# Reading an antibody interface on a RidA family protein

Target, a RidA family protein: MTHALINPDGLHDPVPFGYSHTAVVPAGTELVLIAGQYGSGPDGAVVSTDFTEQVKQAFFNVGVALAAHGLDLGHVVQLRTYVVNHDVSKLGPIAEAVREGWGANPPTQTLIGVASLAAPDVLFEVEALAARP

Starting binder, an antibody Fv: VH: EVQLVESGGGLVKPGGSLKLSCAASGFDFDKSDMSWVRQSPEKRLEWVATIGADGSETYYPDSVKGRFTISRDNAKNTLYLQMSSLRSDDTAIYYCTRNVHYGWILGYWGQGTILTVSS VL: DIVVTQSPKFMSTSAGDRVSITCKARQDISTYLNWYQQKPGQSPKLLIYRASYRATGVPDRFTGSGSGTDFTLTISSVQSEDVADYFCQQSKNNQITFGAGTKLELK

Backbone model:
């Protein structure tokens, strides 16, 4: 069974901002929960002090986690993004990373500004929920 | 198992047109970005097109832009490459590829179909 | 377009030898560099992605390293089934370019 993204006419167009308003997951669908991914390399250290590079690596790590379950980015129904000391300058890099991964059909997303994450050099984290059809 | 089977190659005269097809199976076709890559007789690899999973976004290098059109039919699990204004330097094996992971990583390749452009 | 340059173009080696193939980008491509193997008569096959991640089923004698502009594919102990052409490929900025290839042969 395949999830469906629906953006109701009564809400603003969310796609230019990098998300969809709703996703429908049919009953009986197997869910794959992906723990928050940060901009880590294979050794667990962040790959860069640059926010944009941490964002790109975090989304790449979501792809690696999906591949362990035979899934692609298109199976993701929900993202949650966590941004240390969020300001509007952080929106562009996140929206571009989502566009690279999902084009015109982004999953649902909530962006949350936080004071800090698990380690002081971690600037960005993303968790994902995927559905196996 | 992932299977990508190209067809539609052949002999075409310069200035001609041809449409390639790629039948896909063993994965969720409508969730994957897809690409075409060609290999010249000198074994040089060249990317020729990428299409997003839903077909809404397409990308081309300058060498084929305006002459080649990538498309997909997700109901038929089929990728297409429409080629026009063909030149002798378009002679190659054309591979259908499935992009994997985040980014444009060409994870699975078909066996290819041969296009020869000759007078 | 971001040009990548492979060296050497040809390599003749003995089974069990350690070999390295380099790929140099004209500009910083971070880790957006992949490696492919093409055995005689076959289509290309993904070996290494994002500079250092092994694709499924690739033996651990294949390792990728590097970032920025300089990248290396290393085969720690060459086997007879490793006779192939090897290609690097970059994918930064929604563009794909390939190196010219390295042909690996056994003596």
């Amino acid at each position: 069974m395949t999830h469906a993204l629906i953006n109701p006419d009564g809400l603003h167009d969310p796609v230019p901002f990098g998300y969809s308003h709703t996703a429908v997951v049919p009953a009986g669908t197997e869910l794959v929960l992906i723990a928050g991914q940060y901009g880590s390399g294979p050794d667990g250290a962040v790959v860069s002090t640059d926010f944009t590079e941490q964002v790109k690596q975090a989304f790449f790590n979501v792809g690696v986690a999906l591949a362990a379950h035979g899934l692609d980015l298109g199976h993701v129904v929900q993202l949650r993004t966590y941004v240390v000391n969020h300001d509007v300058s952080k929106l562009g890099p996140i929206a571009e990373a989502v566009r690279e991964g999902w084009g015109a059909n982004p999953p649902t997303q909530t962006l949350i500004g936080v004071a800090s994450l698990a380690a002081p050099d971690v600037l960005f984290e993303v968790e994902a929920l995927a559905a196996r059809p | 198992e992932v299977q990508l089977v190209e067809s539609g190659g052949g002999l075409v005269k310069p200035g001609g047109s041809l449409k390639l097809s790629c039948a896909a199976s063993g994965f969720d076709f409508d969730k994957s970005d897809m690409s075409w890559v060609r290999q010249s007789p000198e074994k040089r690899l060249e990317w020729v097109a990428t299409i997003g999973a839903d077909g809404s976004e397409t990308y081309y290098p300058d060498s084929v832009k305006g002459r080649f059109t990538i498309s997909r039919d997700n109901a038929k699990n089929t990728l297409y490459l429409q080629m026009s204004s063909l030149r002798s330097d378009d002679t190659a094996i054309y591979y259908c590829t499935r992009n994997v992971h985040y980014g444009w990583i060409l994870g699975y390749w078909g066996q290819g179909t041969i296009l020869t452009v000759s007078s | 377009d971001i040009v990548v340059t492979q060296s050497p173009k040809f390599m003749s080696t003995s089974a069990g030898d350690r070999v390295s193939i380099t790929c140099k980008a004209r500009q910083d491509i971070s880790t957006y560099l992949n490696w492919y193997q093409q055995k005689p008569g076959q289509s290309p096959k993904l070996l290494i992605y994002r500079a250092s991640y092994r694709a499924t089923g690739v033996p651990d004698r294949f390792t990728g390293s590097g970032s920025g502009t300089d990248f290396t594919l290393t085969i720690s102990s060459v086997q007879s089934e490793d006779v192939a052409d090897y290609f690097c490929q970059q994918s930064k900025n929604n563009q794909i370019t390939f190196g010219a290839g390295t042909k690996l042969e056994l003596k």

Where does this antibody sit? Its heavy-chain and light-chain loops meet the target on helices and the loops beside them. One helical stretch offers Glu53, Gln57, Phe60 and Val64; another offers Arg99 and Glu100. Asp72, His75 and Asn105 lie nearby.

What holds the starting complex together? Heavy-chain Tyr102 lies against the target's Phe59, Phe60 and Leu73 and hydrogen-bonds to Glu100 and the backbone of Ala97. Heavy-chain Arg98 and Glu57 form salt bridges with the target's Asp72 and Arg99. On the light chain, Tyr49, Arg50 and Tyr53 gather around Phe60.

Every structure and every effect described here is computed, not measured: likely, but unverified. Residues are numbered sequentially along each chain. Each step changes the reference, meaning the best design so far.

## Heavy-chain S32Y/D54N

How does heavy-chain S32Y/D54N alter the way the binder recognises the target? Recognition is predicted to worsen greatly, so the starting design remains the reference.

In that reference, Ser32 in CDR-H1 hydrogen-bonds to the target's Asp72, while Asp54 in CDR-H2 hydrogen-bonds to Asn105. With both mutations, the model cannot settle on a reliable placement. Tyrosine is much bulkier than serine, and asparagine lacks aspartate's charge; either change may disturb the fit, and the pair cannot be separated.

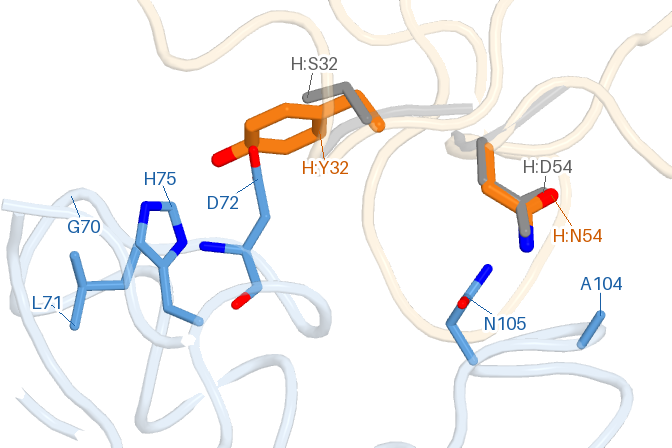
Heavy-chain S32Y/D54N laid onto the earlier design's pose, old side chains gray and new ones orange, with target residues including Asp72, His75 and Asn105 in blue. Dashes in these pictures mark polar contacts in a single prediction; the text follows the consensus of the predictions, so the two can differ.

## Light-chain N94Y

Which better describes the light-chain N94Y variant: a stronger binder than the reference, or a weaker one? A stronger binder, the model predicts, and Tyr94 is carried forward.

Asn94, in CDR-L3, only grazes the target's Glu100. Does tyrosine do visibly more? Not here: it makes no lasting contact, and the salt bridge between heavy-chain Glu57 and the target's Arg99 disappears. The contacts therefore leave the predicted gain unexplained.

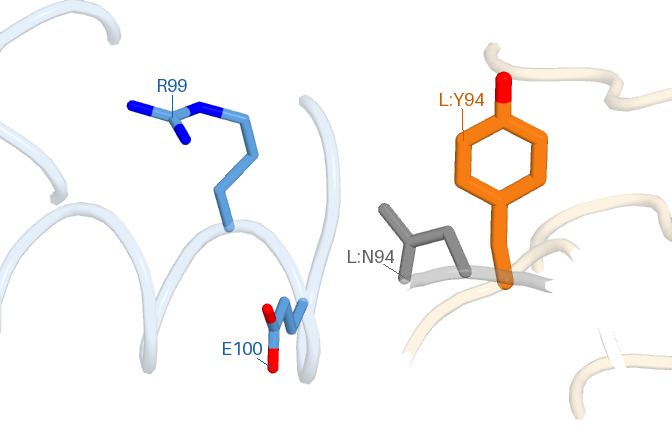
Light-chain N94Y beside the target's Arg99 and Glu100.

## Light-chain S30Y/Y53L

Would light-chain S30Y/Y53L hurt the binder's grip on the target? Yes, the prediction is a much weaker grip, and the reference stays as it is.

Ser30, in CDR-L1, has only a slight contact with the target's Glu53. Tyr53, in CDR-L2, does more: it rests against Pro42 and Phe60 and hydrogen-bonds to Gln57. The double variant has no dependable modelled pose. Leucine's side chain cannot hydrogen-bond, which probably contributes, but the larger residue at position 30 may matter too.

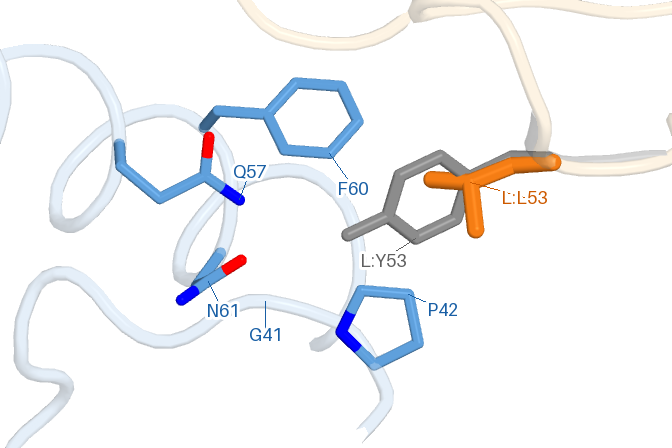
Light-chain Y53L laid onto the earlier design's pose, near the target's Pro42, Gln57 and Phe60.

## Light-chain Y32L

How does light-chain Y32L alter the way the binder recognises the target? It is predicted to make recognition far worse, so Tyr32 stays in the reference.

Tyr32 belongs to CDR-L1, where it hydrogen-bonds to the target's Glu53. Leucine has no polar group with which to replace that bond, a likely part of the loss. The model finds no trustworthy arrangement for the variant, so its new contacts cannot be read.

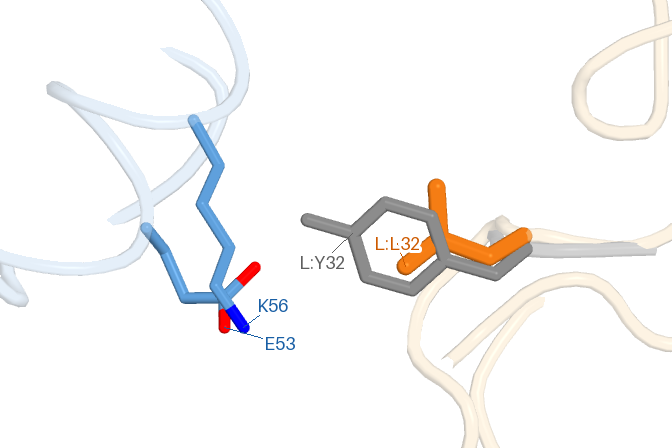
Light-chain Y32L laid onto the earlier design's pose, near the target's Glu53 and Lys56.

## Heavy-chain Y102N

Which better describes the heavy-chain Y102N variant: a stronger binder than the reference, or a weaker one? A much weaker one, by prediction, and the mutation is dropped.

Tyr102 sits in CDR-H3, among the target's Phe59, Phe60, Leu73, Ala97, Glu100 and Gly101. It also hydrogen-bonds to Glu100 and to the backbone of Ala97. Asparagine is polar, but it is smaller and has no aromatic ring, so it probably cannot fill the same space. Its modelled position is too uncertain to interpret.

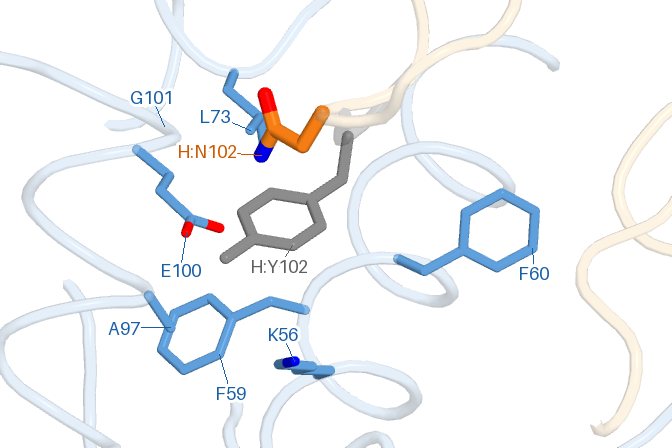
Heavy-chain Y102N beside target residues including Phe59, Phe60, Leu73 and Glu100.

## Heavy-chain H101Y

Would heavy-chain H101Y hurt the binder's grip on the target? No, it is predicted to improve it, and Tyr101 joins Tyr94 in the reference.

One place along CDR-H3, His101 makes only light contact with the target's Phe60, Gly63, Val64, Ala67 and Leu73. Tyr101 settles firmly against Phe60, Val64 and Ala67, and heavy-chain Ile105 now rests against Phe60 as well. Tyrosine's larger, less polar ring plausibly suits this mostly nonpolar patch better than histidine's.

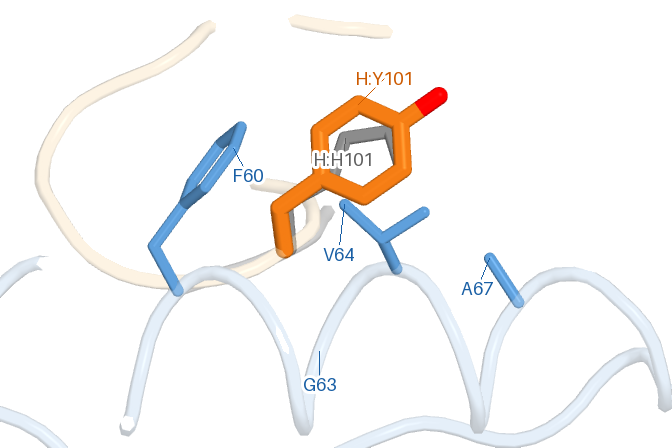
Heavy-chain H101Y beside the target's Phe60, Gly63, Val64 and Ala67.

## Heavy-chain D28E/S56V

How does heavy-chain D28E/S56V alter the way the binder recognises the target? Recognition is expected to worsen sharply, and neither mutation is kept.

Asp28, in CDR-H1, touches the target's His75 and hydrogen-bonds to it. Ser56, in CDR-H2, brushes Ala104. Once both change, the predicted pose is no longer dependable. Glutamate keeps the negative charge but is longer, while valine gives up serine's hydroxyl; either could upset the fit, and this step cannot say which does.

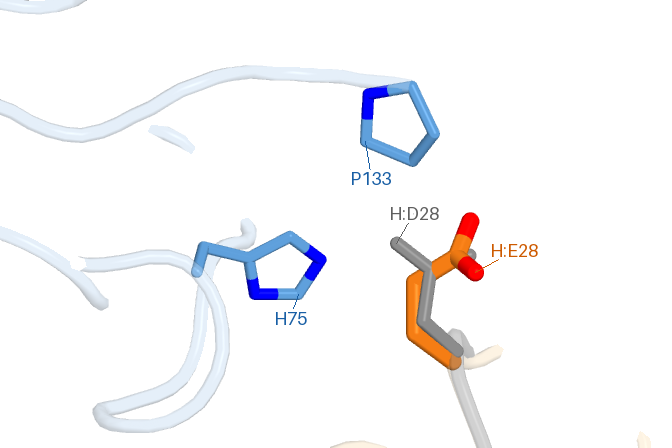
Heavy-chain D28E near the target's His75 and Pro133.

## Heavy-chain Y102I

Which better describes the heavy-chain Y102I variant: a stronger binder than the reference, or a weaker one? Again a much weaker one, according to the model, so Tyr102 remains.

This is the same CDR-H3 position where asparagine was tried. Tyr102 still lies among the target's Lys56, Phe59, Phe60 and Leu73, with its hydrogen bonds to Glu100 and the Ala97 backbone. Isoleucine is nonpolar, yet it has neither the ring nor the hydroxyl, and the variant cannot be placed with confidence. Greasiness alone seems not to be enough here.

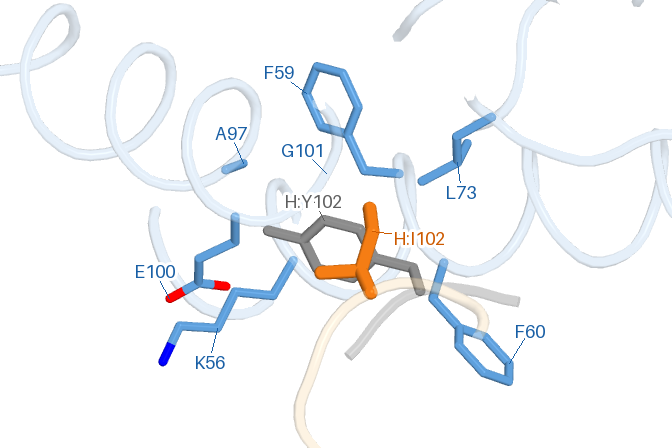
Heavy-chain Y102I beside target residues including Lys56, Phe59, Phe60 and Glu100.

## Heavy-chain D30E

Would heavy-chain D30E hurt the binder's grip on the target? Yes, it is predicted to weaken binding, though not as drastically as the large losses above. Asp30 is retained.

What contact is lost? None that can be seen. Asp30, in CDR-H1, has no stable partner on the target, and neither does Glu30. Both residues are negatively charged, and glutamate is simply longer. The contacts do not explain the result.

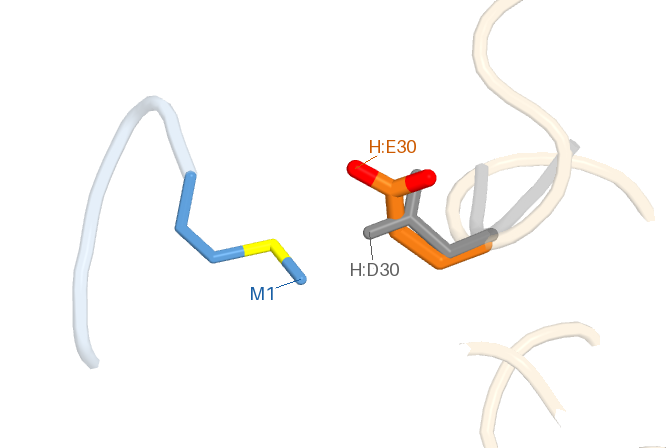
Heavy-chain D30E, with the target's Met1 drawn nearby.

## Heavy-chain E57D with light-chain S30G/T31N/I96V

How does heavy-chain E57D with light-chain S30G/T31N/I96V alter the way the binder recognises the target? Recognition is predicted to improve, and all four mutations enter the reference.

In CDR-H2, Glu57 only skims the target's Arg99, Gly103 and Ala104, whereas Asp57 forms a salt bridge with Arg99. In CDR-L1, Asn31 gains a hydrogen bond to Gln57, while Gly30 gives up a faint contact with Glu53. Residue 96, in CDR-L3, has no steady contact before or after.

Elsewhere, heavy-chain Asp54 gains a hydrogen bond to the backbone of the target's Ala104. Light-chain Tyr94 now contacts Glu100 and hydrogen-bonds to it, as heavy-chain Tyr102 loses its own bond there. The new polar contacts may help, but the gain belongs to the set, not to any one mutation.

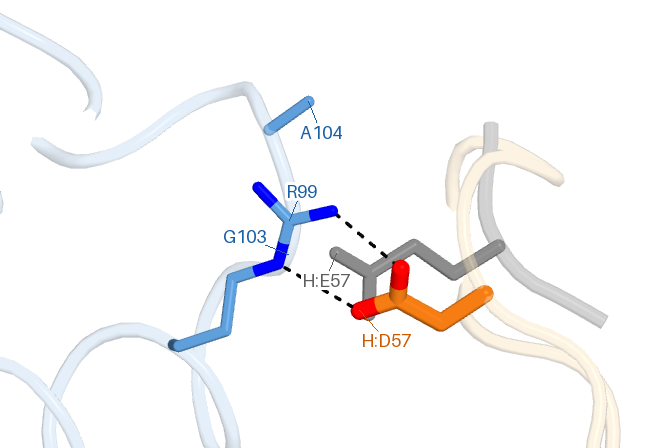
Heavy-chain E57D beside the target's Arg99, Gly103 and Ala104.

## Heavy-chain D33S

Which better describes the heavy-chain D33S variant: a stronger binder than the reference, or a weaker one? A far weaker one, by prediction, so Asp33 stays.

Asp33, in CDR-H1, has just a marginal contact with the target's Glu100. Serine is smaller and uncharged, and the model loses confidence in the whole placement. So slight a contact does not account for so large a predicted loss.

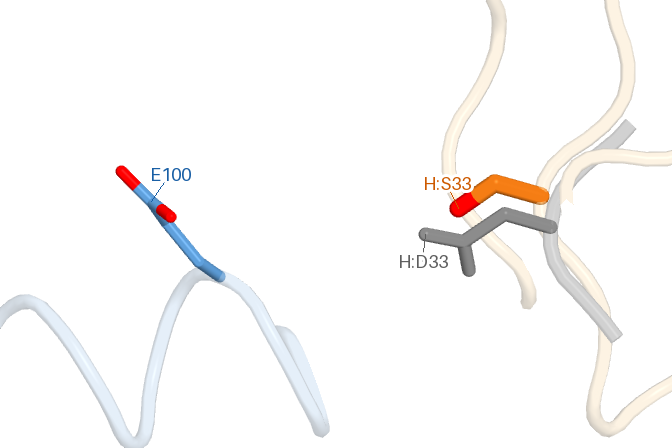
Heavy-chain D33S near the target's Glu100.

## Heavy-chain Y101R

Would heavy-chain Y101R hurt the binder's grip on the target? Yes, binding is expected to weaken greatly, and Tyr101 is kept.

This CDR-H3 tyrosine, gained earlier, lies against the target's Phe60, Val64 and Ala67. Arginine trades its neutral ring for a charged, flexible chain, probably a poor match for those nonpolar neighbours. The variant yields no reliable pose that would show where the arginine goes.

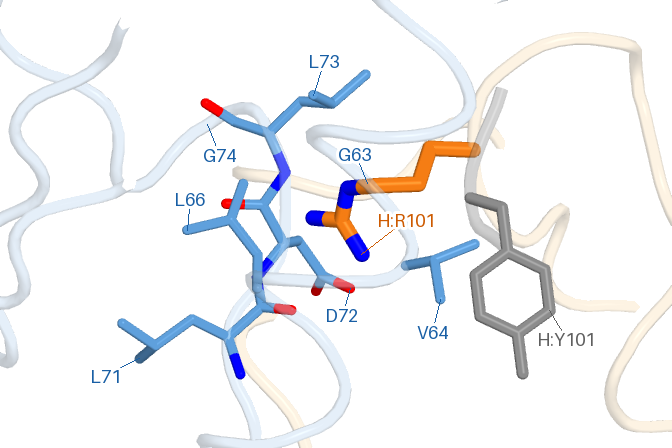
Heavy-chain Y101R laid onto the earlier design's pose, near target residues including Val64, Leu73 and Gly74.

## Heavy-chain W104F with light-chain S91D

How does heavy-chain W104F with light-chain S91D alter the way the binder recognises the target? Recognition is predicted to improve, and both mutations are carried forward.

Residue 104 is in CDR-H3 and residue 91 in CDR-L3. Neither has a steady target contact before or after the change. The one loss is the hydrogen bond from light-chain Arg50 to the target's Gln57, which would hardly explain a gain. The contacts offer no reason, and the two effects cannot be separated.

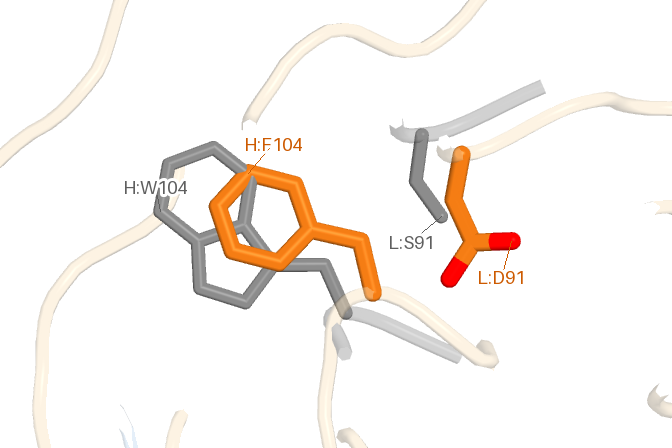
Heavy-chain W104F and light-chain S91D, with no target residue close enough to be drawn.

## Heavy-chain Y101M/Y102K

Which better describes the heavy-chain Y101M/Y102K variant: a stronger binder than the reference, or a weaker one? A much weaker one, the model predicts, and both tyrosines stay.

Tyr101 rests against the target's Phe60, Val64 and Ala67. Tyr102 covers Phe59, Phe60 and Leu73 and hydrogen-bonds to Glu100 and the Ala97 backbone. Methionine and lysine remove both aromatic rings at once, a likely cause of the loss, though their shares remain unknown. No firm pose emerges for the pair.

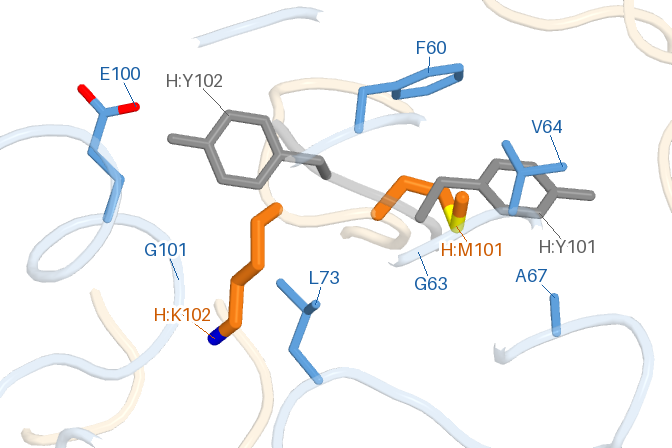
Heavy-chain Y101M/Y102K beside target residues including Phe60, Val64, Leu73 and Glu100.

## The design that remains

Which design stands at the end? It is the reference carrying heavy-chain E57D/H101Y/W104F and light-chain S30G/T31N/S91D/N94Y/I96V. It is predicted to bind far more strongly than the starting design.

Final binder: VH: EVQLVESGGGLVKPGGSLKLSCAASGFDFDKSDMSWVRQSPEKRLEWVATIGADGSDTYYPDSVKGRFTISRDNAKNTLYLQMSSLRSDDTAIYYCTRNVYYGFILGYWGQGTILTVSS VL: DIVVTQSPKFMSTSAGDRVSITCKARQDIGNYLNWYQQKPGQSPKLLIYRASYRATGVPDRFTGSGSGTDFTLTISSVQSEDVADYFCQQDKNYQVTFGAGTKLELK

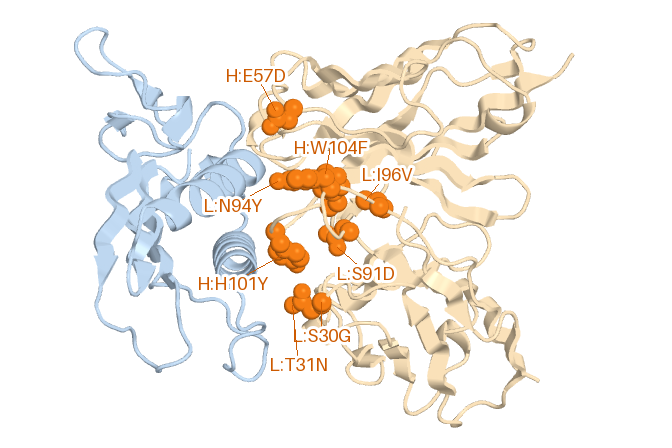
The whole final complex, with the target pale blue, the binder pale orange and the side chains that differ from the start shown as orange spheres.

## What this target wants from a binder

Which positions carry the interface? The predictions point first to heavy-chain 101 and 102, against the target's Phe60 and its neighbours. Both favor tyrosine. At 102, asparagine and isoleucine each fare far worse alone; at 101, tyrosine beats histidine and arginine fares far worse. Methionine and lysine fail there only as a pair.

What belongs around that centre? Light-chain Tyr32, beside the target's Glu53, is best kept over leucine. Tyr94 is favored over asparagine, although its benefit appears before any steady contact does. Light-chain Tyr53 looks useful beside Pro42, Phe60 and Gln57, but its replacement was tested only alongside S30Y.

Where does charge help? Heavy-chain Arg98 pairs with the target's Asp72, and an acidic residue at heavy-chain 57 can pair with Arg99. Aspartate at 57 arrives within a favorable set, so its own share is unknown. Asp33 is favored over serine and Asp30 over glutamate, for reasons the contacts do not show. Heavy-chain Asp28, Ser32, Asp54 and Ser56 make polar contacts worth preserving, with the caution that they were changed only in pairs.

What should be avoided? The predictions disfavor removing the CDR-H3 tyrosines, placing arginine against the nonpolar patch, or swapping light-chain Tyr32 for a residue that cannot hydrogen-bond.